# Mutational analysis of a minibinder against ribosomal RNA large subunit methyltransferase H

The target was ribosomal RNA large subunit methyltransferase H from a Pseudomonadota bacterium.

Target sequence: MKISILSPWKQAADIREREEDYLKRLRRYASVTLEEIKGAKGEEKEAVRKEGEFLLAKFRRGSYIVALTESGKNYDSRQFSQWLEGMGINGRSDITFVIGGAAGLSRDLLEKADGRLSLSAMTFPHQMARLVLVEQIYRAFTLIKGEPYHK

Starting binder sequence: HSSESSSESKEERKEIKKAFNDLYERFLKVFRALRKSKDSGLSSKELKKQKKYLEKLVEEFAKQFPGNKDALEALEFFRRVIDILFDPYGDSQ

Predicted complex (target, then binder):
Amino acid sequence: MKISILSPWKQAADIREREEDYLKRLRRYASVTLEEIKGAKGEEKEAVRKEGEFLLAKFRRGSYIVALTESGKNYDSRQFSQWLEGMGINGRSDITFVIGGAAGLSRDLLEKADGRLSLSAMTFPHQMARLVLVEQIYRAFTLIKGEPYHK
Amino acid sequence: HSSESSSESKEERKEIKKAFNDLYERFLKVFRALRKSKDSGLSSKELKKQKKYLEKLVEEFAKQFPGNKDALEALEFFRRVIDILFDPYGDSQ
């Protein structure tokens, strides 16, 4: 299974180190990458729109695109692991998660995404949301493989 | 039946968001301290103390808004963040 996580923003170094710890642990389960693409500057709505264009240009054909957004499906950890396992069983082994910055994701990107995921009904800082997503992917694989991990 | 019920829901949501942001700032302080743990020499005892401190804050947050679904989701999020903050490659093995 190949999982890409795209963000049009740069993570803080101390949070990035913790994300890298989980990416290292993930190597035995899947090919998981974090990719930070160029953000856009200027007026907020236009910057968000341009970021959407940059993100859309990075999507691989055939990848299942999941946008993280407040209006997305909110899964607990077991539901998320079942969803992820179901993706692999159904032959969708290339998945791309997209996490916007503070202003969120463009309408065009949200309309073209194959799925929408919410980590919570509350708006969280995107830096923490990405760390939580990486940990949730790791937790999902430990649940799928029946291996010990917290909770 | 009414817009007052809707107004109370909006006001409670603002109150929850403010309490959430305050709690999140406390988490950031602990996160920075834990990132420097190798450099600062934080003991295992101090780490457990910080974990219990955050767990109590999260429980107090949840008690402010009993039965509120947004607050329950935030509680689960913060508990997940606690697990992340205090899981340095498992228990060092």
């Amino acid at each position: 299974m190949k999982i890409s996580i795209l963000s049009p923003w740069k993570q803080a170094a101390d949070i990035r180190e913790r994300e890298e710890d989980y990416l290292k642990r993930l190597r035995r389960y899947a090919s998981v990458t974090l990719e930070e693409i160029k953000g856009a500057k200027g007026e907020e709505k236009e910057a968000v729109r341009k970021e959407g264009e940059f993100l859309l240009a990075k999507f691989r054909r055939g990848s299942y695109i999941v946008a993280l957004t407040e209006s997305g499906k909110n899964y607990d950890s077991r539901q998320f692991s079942q969803w992820l396992e179901g993706m692999g069983i159904n032959g969708r082994s290339d998945i791309t998660f997209v996490i916007g910055g503070a202003a969120g994701l463009s309408r065009d990107l949200l309309e073209k995404a194959d799925g929408r995921l919410s980590l919570s009904a509350m708006t969280f800082p995107h830096q923490m949301a990405r760390l939580v997503l990486v940990e949730q992917i790791y937790r999902a694989f430990t649940l799928i493989k029946g291996e010990p991990y917290h909770k | 039946h009414s817009s007052e019920s809707s107004s109370e829901s909006k006001e409670e949501r603002k109150e929850i968001k403010k309490a959430f942001n305050d709690l999140y700032e406390r988490f950031l302080k602990v996160f920075r301290a834990l990132r420097k743990s190798k450099d600062s020499g934080l003991s295992s005892k101090e780490l457990k103390k910080q974990k219990k401190y955050l767990e109590k804050l999260v429980e107090e947050f949840a008690k402010q808004f009993p039965g509120n679904k947004d607050a329950l989701e935030a509680l689960e999020f913060f508990r997940r963040v606690i697990d992340i903050l205090f899981d340095p490659y498992g228990d060092s093995q």

All structures and binding changes described here were computational predictions, not experimental observations.

1. The first trial changed binder arginine 32 to asparagine, arginine 79 to glutamine, isoleucine 84 to valine and aspartate 87 to tyrosine, a large step backward in predicted binding. No reliable complex emerged. Removing the salt bridge from loop residue Asp87 to target Arg25, or trimming Ile84 against target Tyr22 and Leu131, may have contributed.

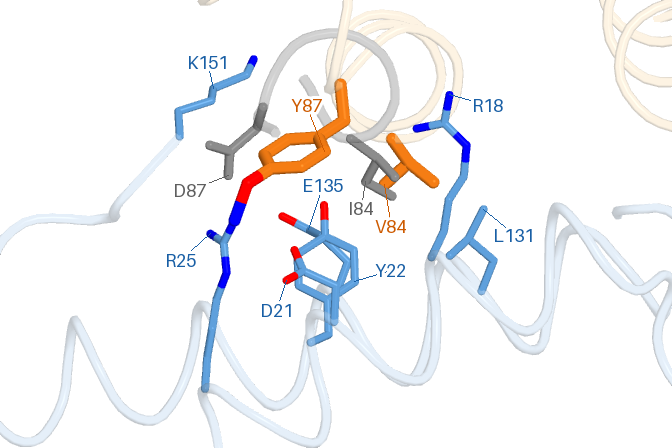
Isoleucine 84 to valine and aspartate 87 to tyrosine (old side chains gray, new orange), with target Tyr22, Arg25 and Leu131 in blue. Only one of the repeated predictions is pictured each time, with dashes for its possible hydrogen bonds; a bond that most other predictions lack is treated as absent in the text.

2. With arginine 79 to alanine and arginine 80 to leucine in helix 3, the binder was predicted to bind about as tightly. Position 79 made no lasting contact either way. Arg80 had rested against target Gln136, which leucine only grazed. The starting design remained the running best.

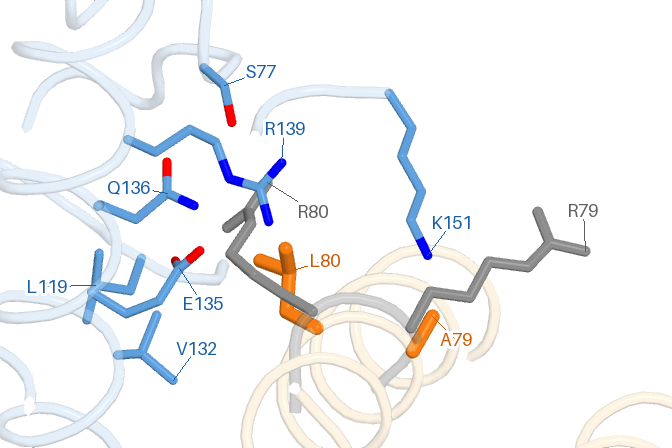
Arginine 80 to leucine and arginine 79 to alanine, near target Val132, Gln136 and Arg139.

3. The variant combining lysine 17 to glutamine, leucine 28 to arginine, aspartate 70 to asparagine and aspartate 91 to asparagine was expected to gain substantial affinity, and became the running best. In helix 1, Gln17 added a hydrogen bond to the target's Thr123 backbone, while Arg28 replaced a scarcely engaged leucine and paired with target Asp14. Asn70 added packing against target Ala121, and loop residue Asn91 hydrogen-bonded to target Arg18. Better polar pairing plausibly helped, although no mutation was isolated.

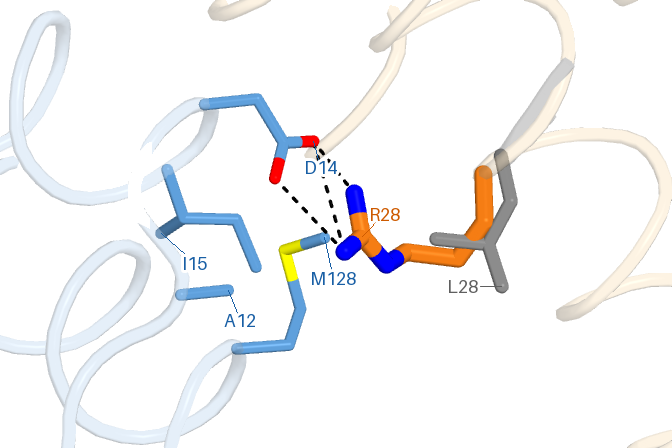
Leucine 28 to arginine, near target Asp14, Ile15 and Met128.

4. Next to the new running best, a variant with glutamine 17 to tyrosine, asparagine 70 to arginine, arginine 80 to aspartate and tyrosine 89 to tryptophan was predicted to bind far worse. Its placement was uncertain. Binder Arg80 had formed a salt bridge with target Glu135, so aspartate may have turned attraction into repulsion.

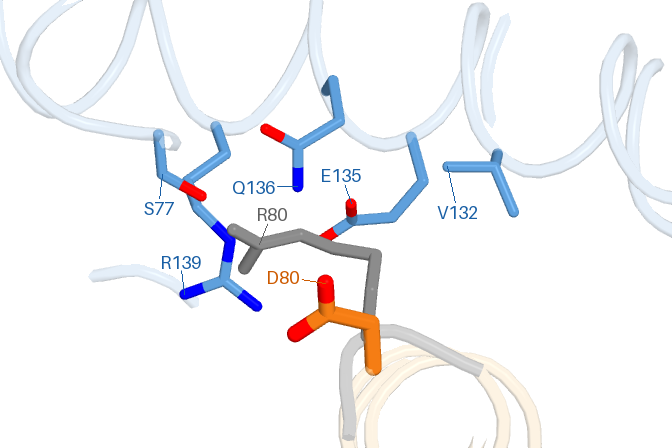
Arginine 80 to aspartate, near target Ser77, Glu135 and Arg139.

5. Mutating arginine 13 to glutamate, isoleucine 16 to valine, phenylalanine 77 to tyrosine and aspartate 83 to glutamate sent computed binding sharply down. The binder shifted, position 13 left target Met122, and position 83 lost its salt bridge to target Arg139. Tyr77 in helix 3 still met target Phe124 and Val132, a nonpolar surface perhaps unsuited to its hydroxyl.

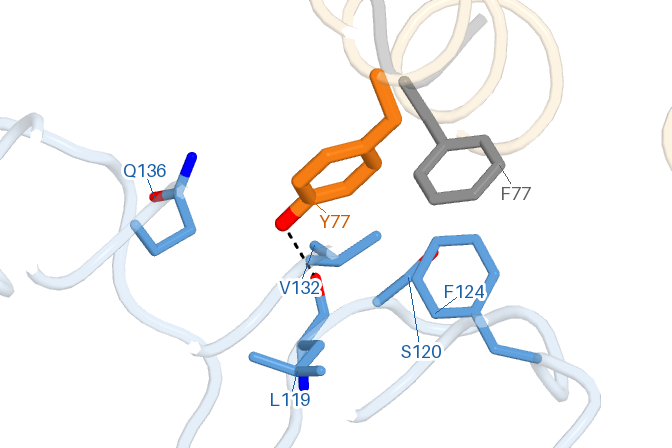
Phenylalanine 77 to tyrosine, near target Phe124 and Val132, with the old binder overlaid on the new pose.

6. Changing phenylalanine 31 to leucine and phenylalanine 77 to leucine was a large setback for predicted binding. Phe31 in helix 1 had covered target Ile15, Met128 and Leu131, whereas leucine reached only Asp14. Leu77 retained hydrophobic partners, making position 31 the likelier cause.

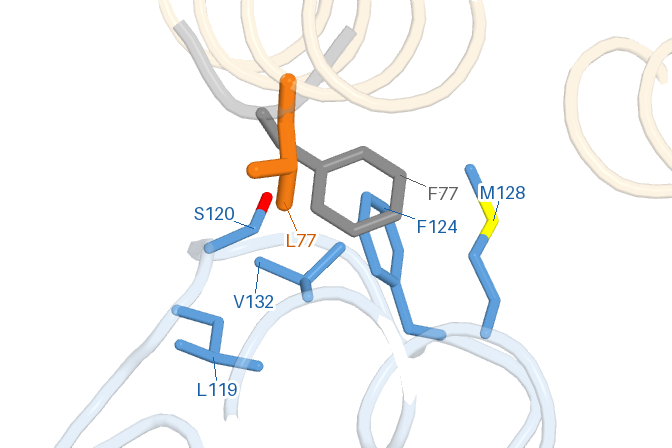
Phenylalanine 77 to leucine, near target Leu119, Phe124 and Val132.

7. With arginine 28 to leucine, lysine 38 to tyrosine, aspartate 83 to leucine and leucine 85 to tyrosine, the modelled binder held far less tightly. The first three mutations removed salt bridges to target Asp14, Glu17 and Arg139, respectively, and the binder moved. New packing against target His150 and Arg18 apparently could not compensate.

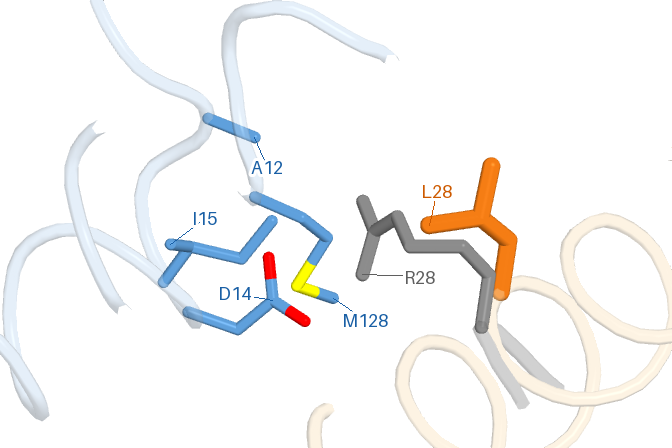
Arginine 28 to leucine, near target Asp14, Ile15 and Met128.

8. The variant carrying glutamine 17 to glutamate, phenylalanine 31 to tyrosine, phenylalanine 77 to glutamate and leucine 85 to isoleucine was expected to lose much affinity. No dependable pose was found. Placing a charge where binder Phe77 had met target Phe124, Met128 and Val132 was probably costly, since burying a carboxylate strips away its water.

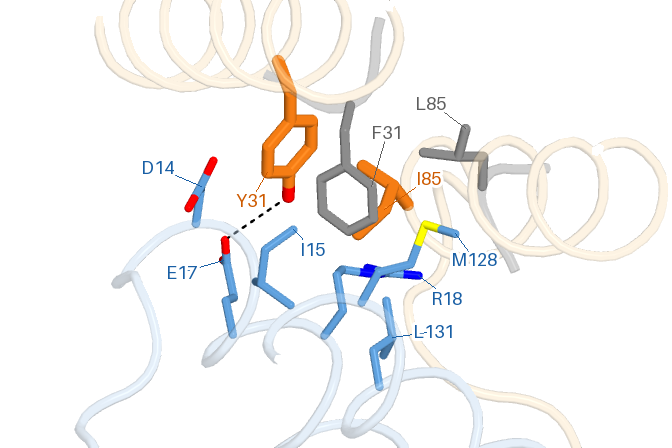
Phenylalanine 31 to tyrosine and leucine 85 to isoleucine, near target Ile15, Arg18 and Leu131.

9. Relative to the running best, arginine 28 to glutamate, alanine 74 to phenylalanine, isoleucine 84 to valine and aspartate 87 to phenylalanine gave far worse predicted binding. The complex could not be modelled with confidence. Glu28 may have repelled target Asp14, and Phe87 could not reproduce aspartate's polar bonds to target Tyr22 and Arg25.

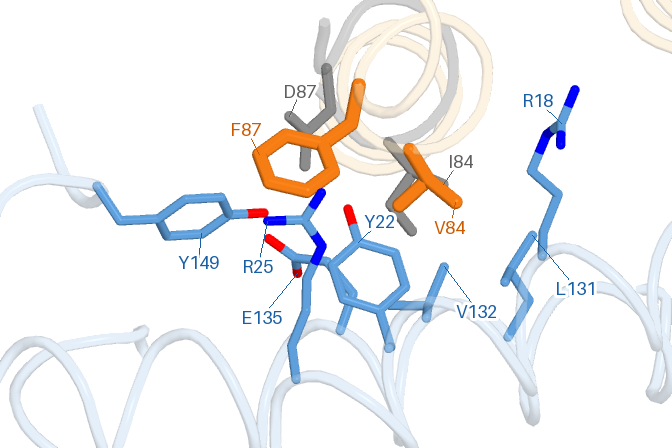
Isoleucine 84 to valine and aspartate 87 to phenylalanine, near target Tyr22, Arg25 and Leu131.

10. Mutating phenylalanine 20 to isoleucine and phenylalanine 77 to leucine raised computed binding, and both were carried forward into the running best. Ile20 in helix 1 kept target Met122 and exchanged Phe124 for Pro125, while Leu77 in helix 3 settled against target Leu119 and Phe124. Binder Tyr24 gained a hydrogen bond to target Gln127. The smaller side chains may have let the two helices seat better.

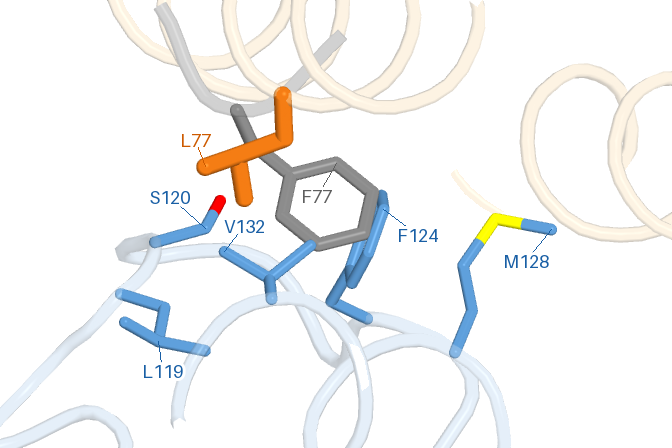
Phenylalanine 77 to leucine, near target Leu119, Phe124 and Met128.

11. Together, glutamine 17 to serine, phenylalanine 27 to glycine, arginine 32 to alanine and glycine 90 to lysine were a large step backward in predicted binding. The shorter Ser17 lost the hydrogen bond to target Thr123, and Gly27 gave up packing against target Met128. Glycine may also have destabilized helix 1.

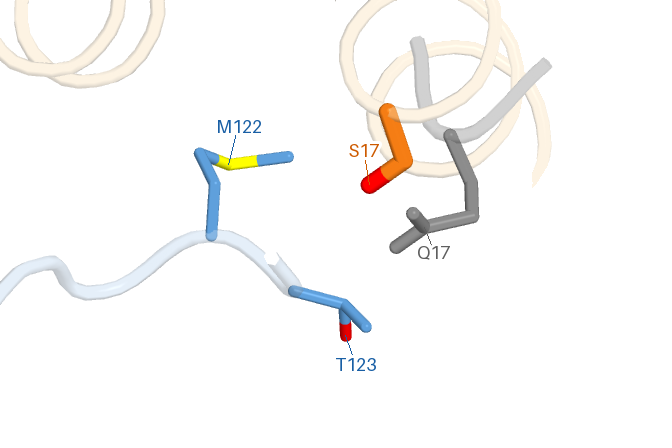
Glutamine 17 to serine, near target Met122 and Thr123.

12. With alanine 19 to serine in helix 1 and tyrosine 53 to arginine in helix 2, the binder was predicted to bind less tightly. Neither position steadily touched the target before or after, so their contacts did not explain the result.

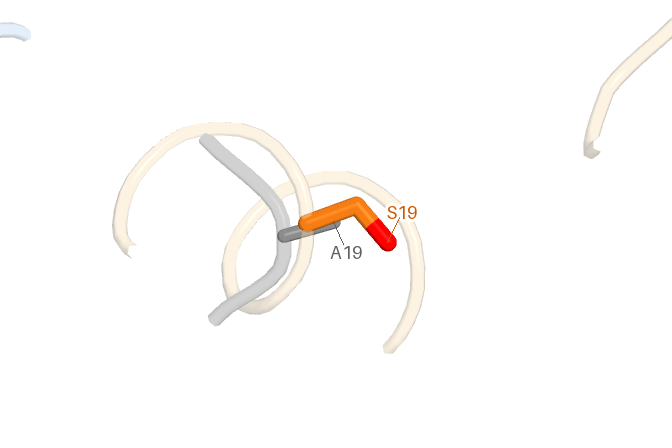
Alanine 19 to serine, with no target residue close enough to draw.

13. The variant with glutamate 8 to glutamine, lysine 38 to alanine, arginine 80 to histidine and isoleucine 84 to leucine was expected to lose substantial affinity. Leu84 kept the same partners. His80, shorter than arginine and mostly neutral, hydrogen-bonded to target Glu135 but lost both that salt bridge and the bond to target Ser77. Binder Arg28 also parted from target Asp14, so weaker charge pairing was a plausible cause.

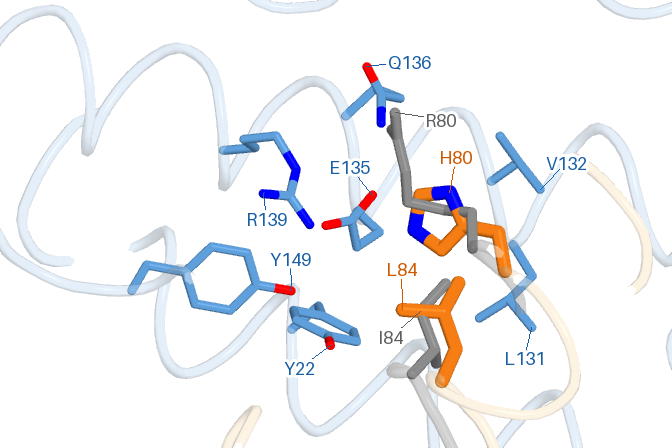
Isoleucine 84 to leucine and arginine 80 to histidine, near target Tyr22, Leu131 and Glu135.

14. Next to the running best, the variant with tyrosine 24 to lysine and asparagine 68 to serine bound worse in the model. Lys24 in helix 1 kept the hydrogen bond to target Gln127 but no longer packed against it. Loop position 68 stayed out of contact, suggesting that the aromatic ring mattered.

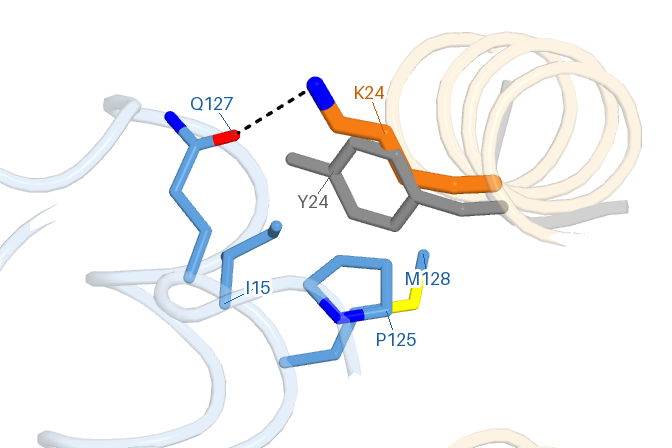
Tyrosine 24 to lysine, near target Pro125, Gln127 and Met128.

15. Mutating glutamine 17 to methionine, leucine 34 to glutamate, alanine 74 to methionine and proline 88 to phenylalanine lowered computed binding. Glu34 gained a salt bridge to target Arg18, and Met74 and Phe88 added packing. However, positions 17 and 88 lost hydrogen bonds to target Thr123 and Arg25, respectively, which may have outweighed those additions.

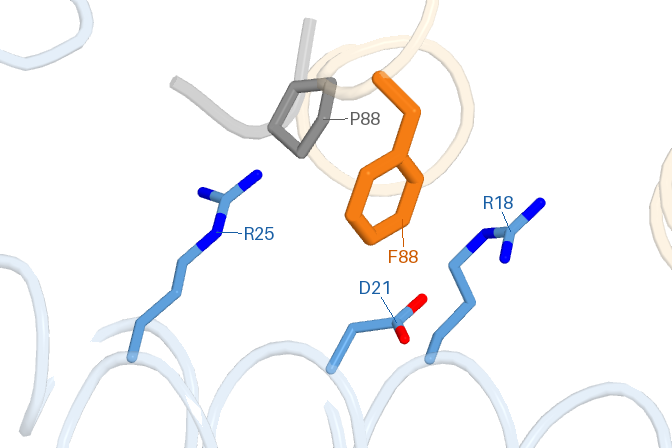
Proline 88 to phenylalanine, near target Arg18, Asp21 and Arg25, with the old binder overlaid on the new pose.

16. Changing glutamate 8 to proline, asparagine 70 to leucine, isoleucine 84 to valine and proline 88 to glutamate was a large setback for predicted binding. Leu70 and Val84 kept their packing partners, but loop position 88 released target Arg25, and binder Arg35 lost its salt bridge to target Glu17. The contacts singled out no one mutation.

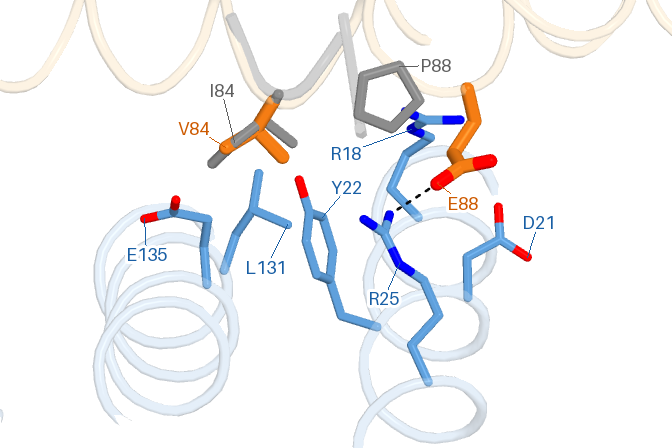
Isoleucine 84 to valine and proline 88 to glutamate, near target Arg18, Tyr22 and Arg25.

17. With phenylalanine 31 to tryptophan and alanine 74 to isoleucine, the binder was predicted to bind about as tightly, and neither was retained. Trp31 preserved the ring's contacts and hydrogen-bonded to the target's Asp14 backbone, while Ile74 reached target Met122 and Phe124. The extra bulk seemed tolerated without net benefit.

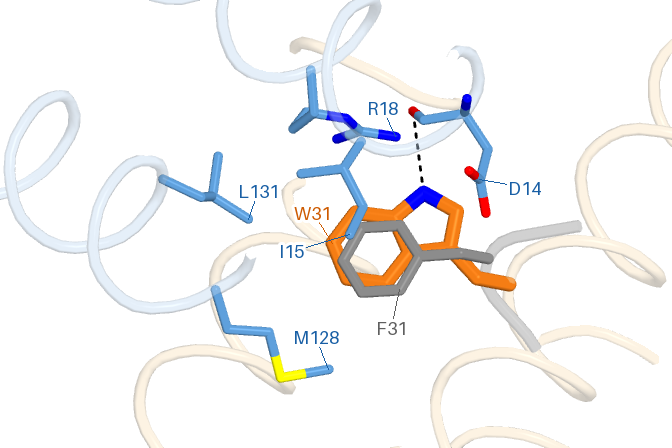
Phenylalanine 31 to tryptophan, near target Asp14, Ile15, Arg18 and Leu131.

18. The variant with phenylalanine 31 to leucine and serine 44 to alanine was expected to lose much affinity. Leu31 kept target Asp14 and Ile15 but no longer reached Arg18 or Leu131. Position 44 in helix 2 lay outside the interface, so the missing ring was the probable cause, as in trial 6.

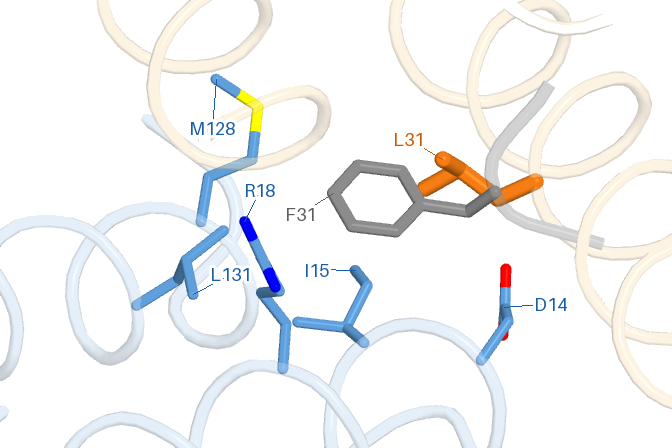
Phenylalanine 31 to leucine, near target Asp14, Ile15, Arg18 and Leu131.

The best design overall came from trial 10 and was predicted to bind far better than the start. It carried Gln17, Arg28, Asn70 and Asn91 from trial 3, together with Ile20 and Leu77.

Final binder sequence: HSSESSSESKEERKEIQKAINDLYERFRKVFRALRKSKDSGLSSKELKKQKKYLEKLVEEFAKQFPGNKNALEALELFRRVIDILFDPYGNSQ

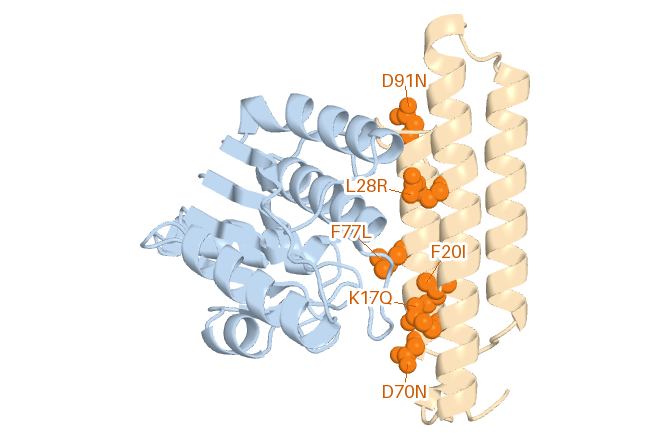
The final complex, with the target pale blue, the binder pale orange and side chains differing from the start as orange spheres.

The predictions favored a hydrophobic face on binder helices 1 and 3. It combined aliphatic Ile20 and Leu77 against the target's Leu119 to Pro125 loop, Tyr24 against target Gln127 and Met128, a large aromatic at position 31 over target Ile15 and Leu131, and Ile84 beside target Tyr22. Around this face they favored matched polar groups, with binder Gln17 bonding to the target's Thr123 backbone and binder Arg28, Arg35 and Arg80 pairing with target Asp14, Glu17 and Glu135, respectively.

The predictions disfavored designs with leucine at binder position 31, acids at 28 or 80, polar groups at 77, or replacements for Gln17, Ile84 or Pro88. Added packing did not appear to repay lost polar bonds. Because mutations were always made in groups, each positional preference remained an inference.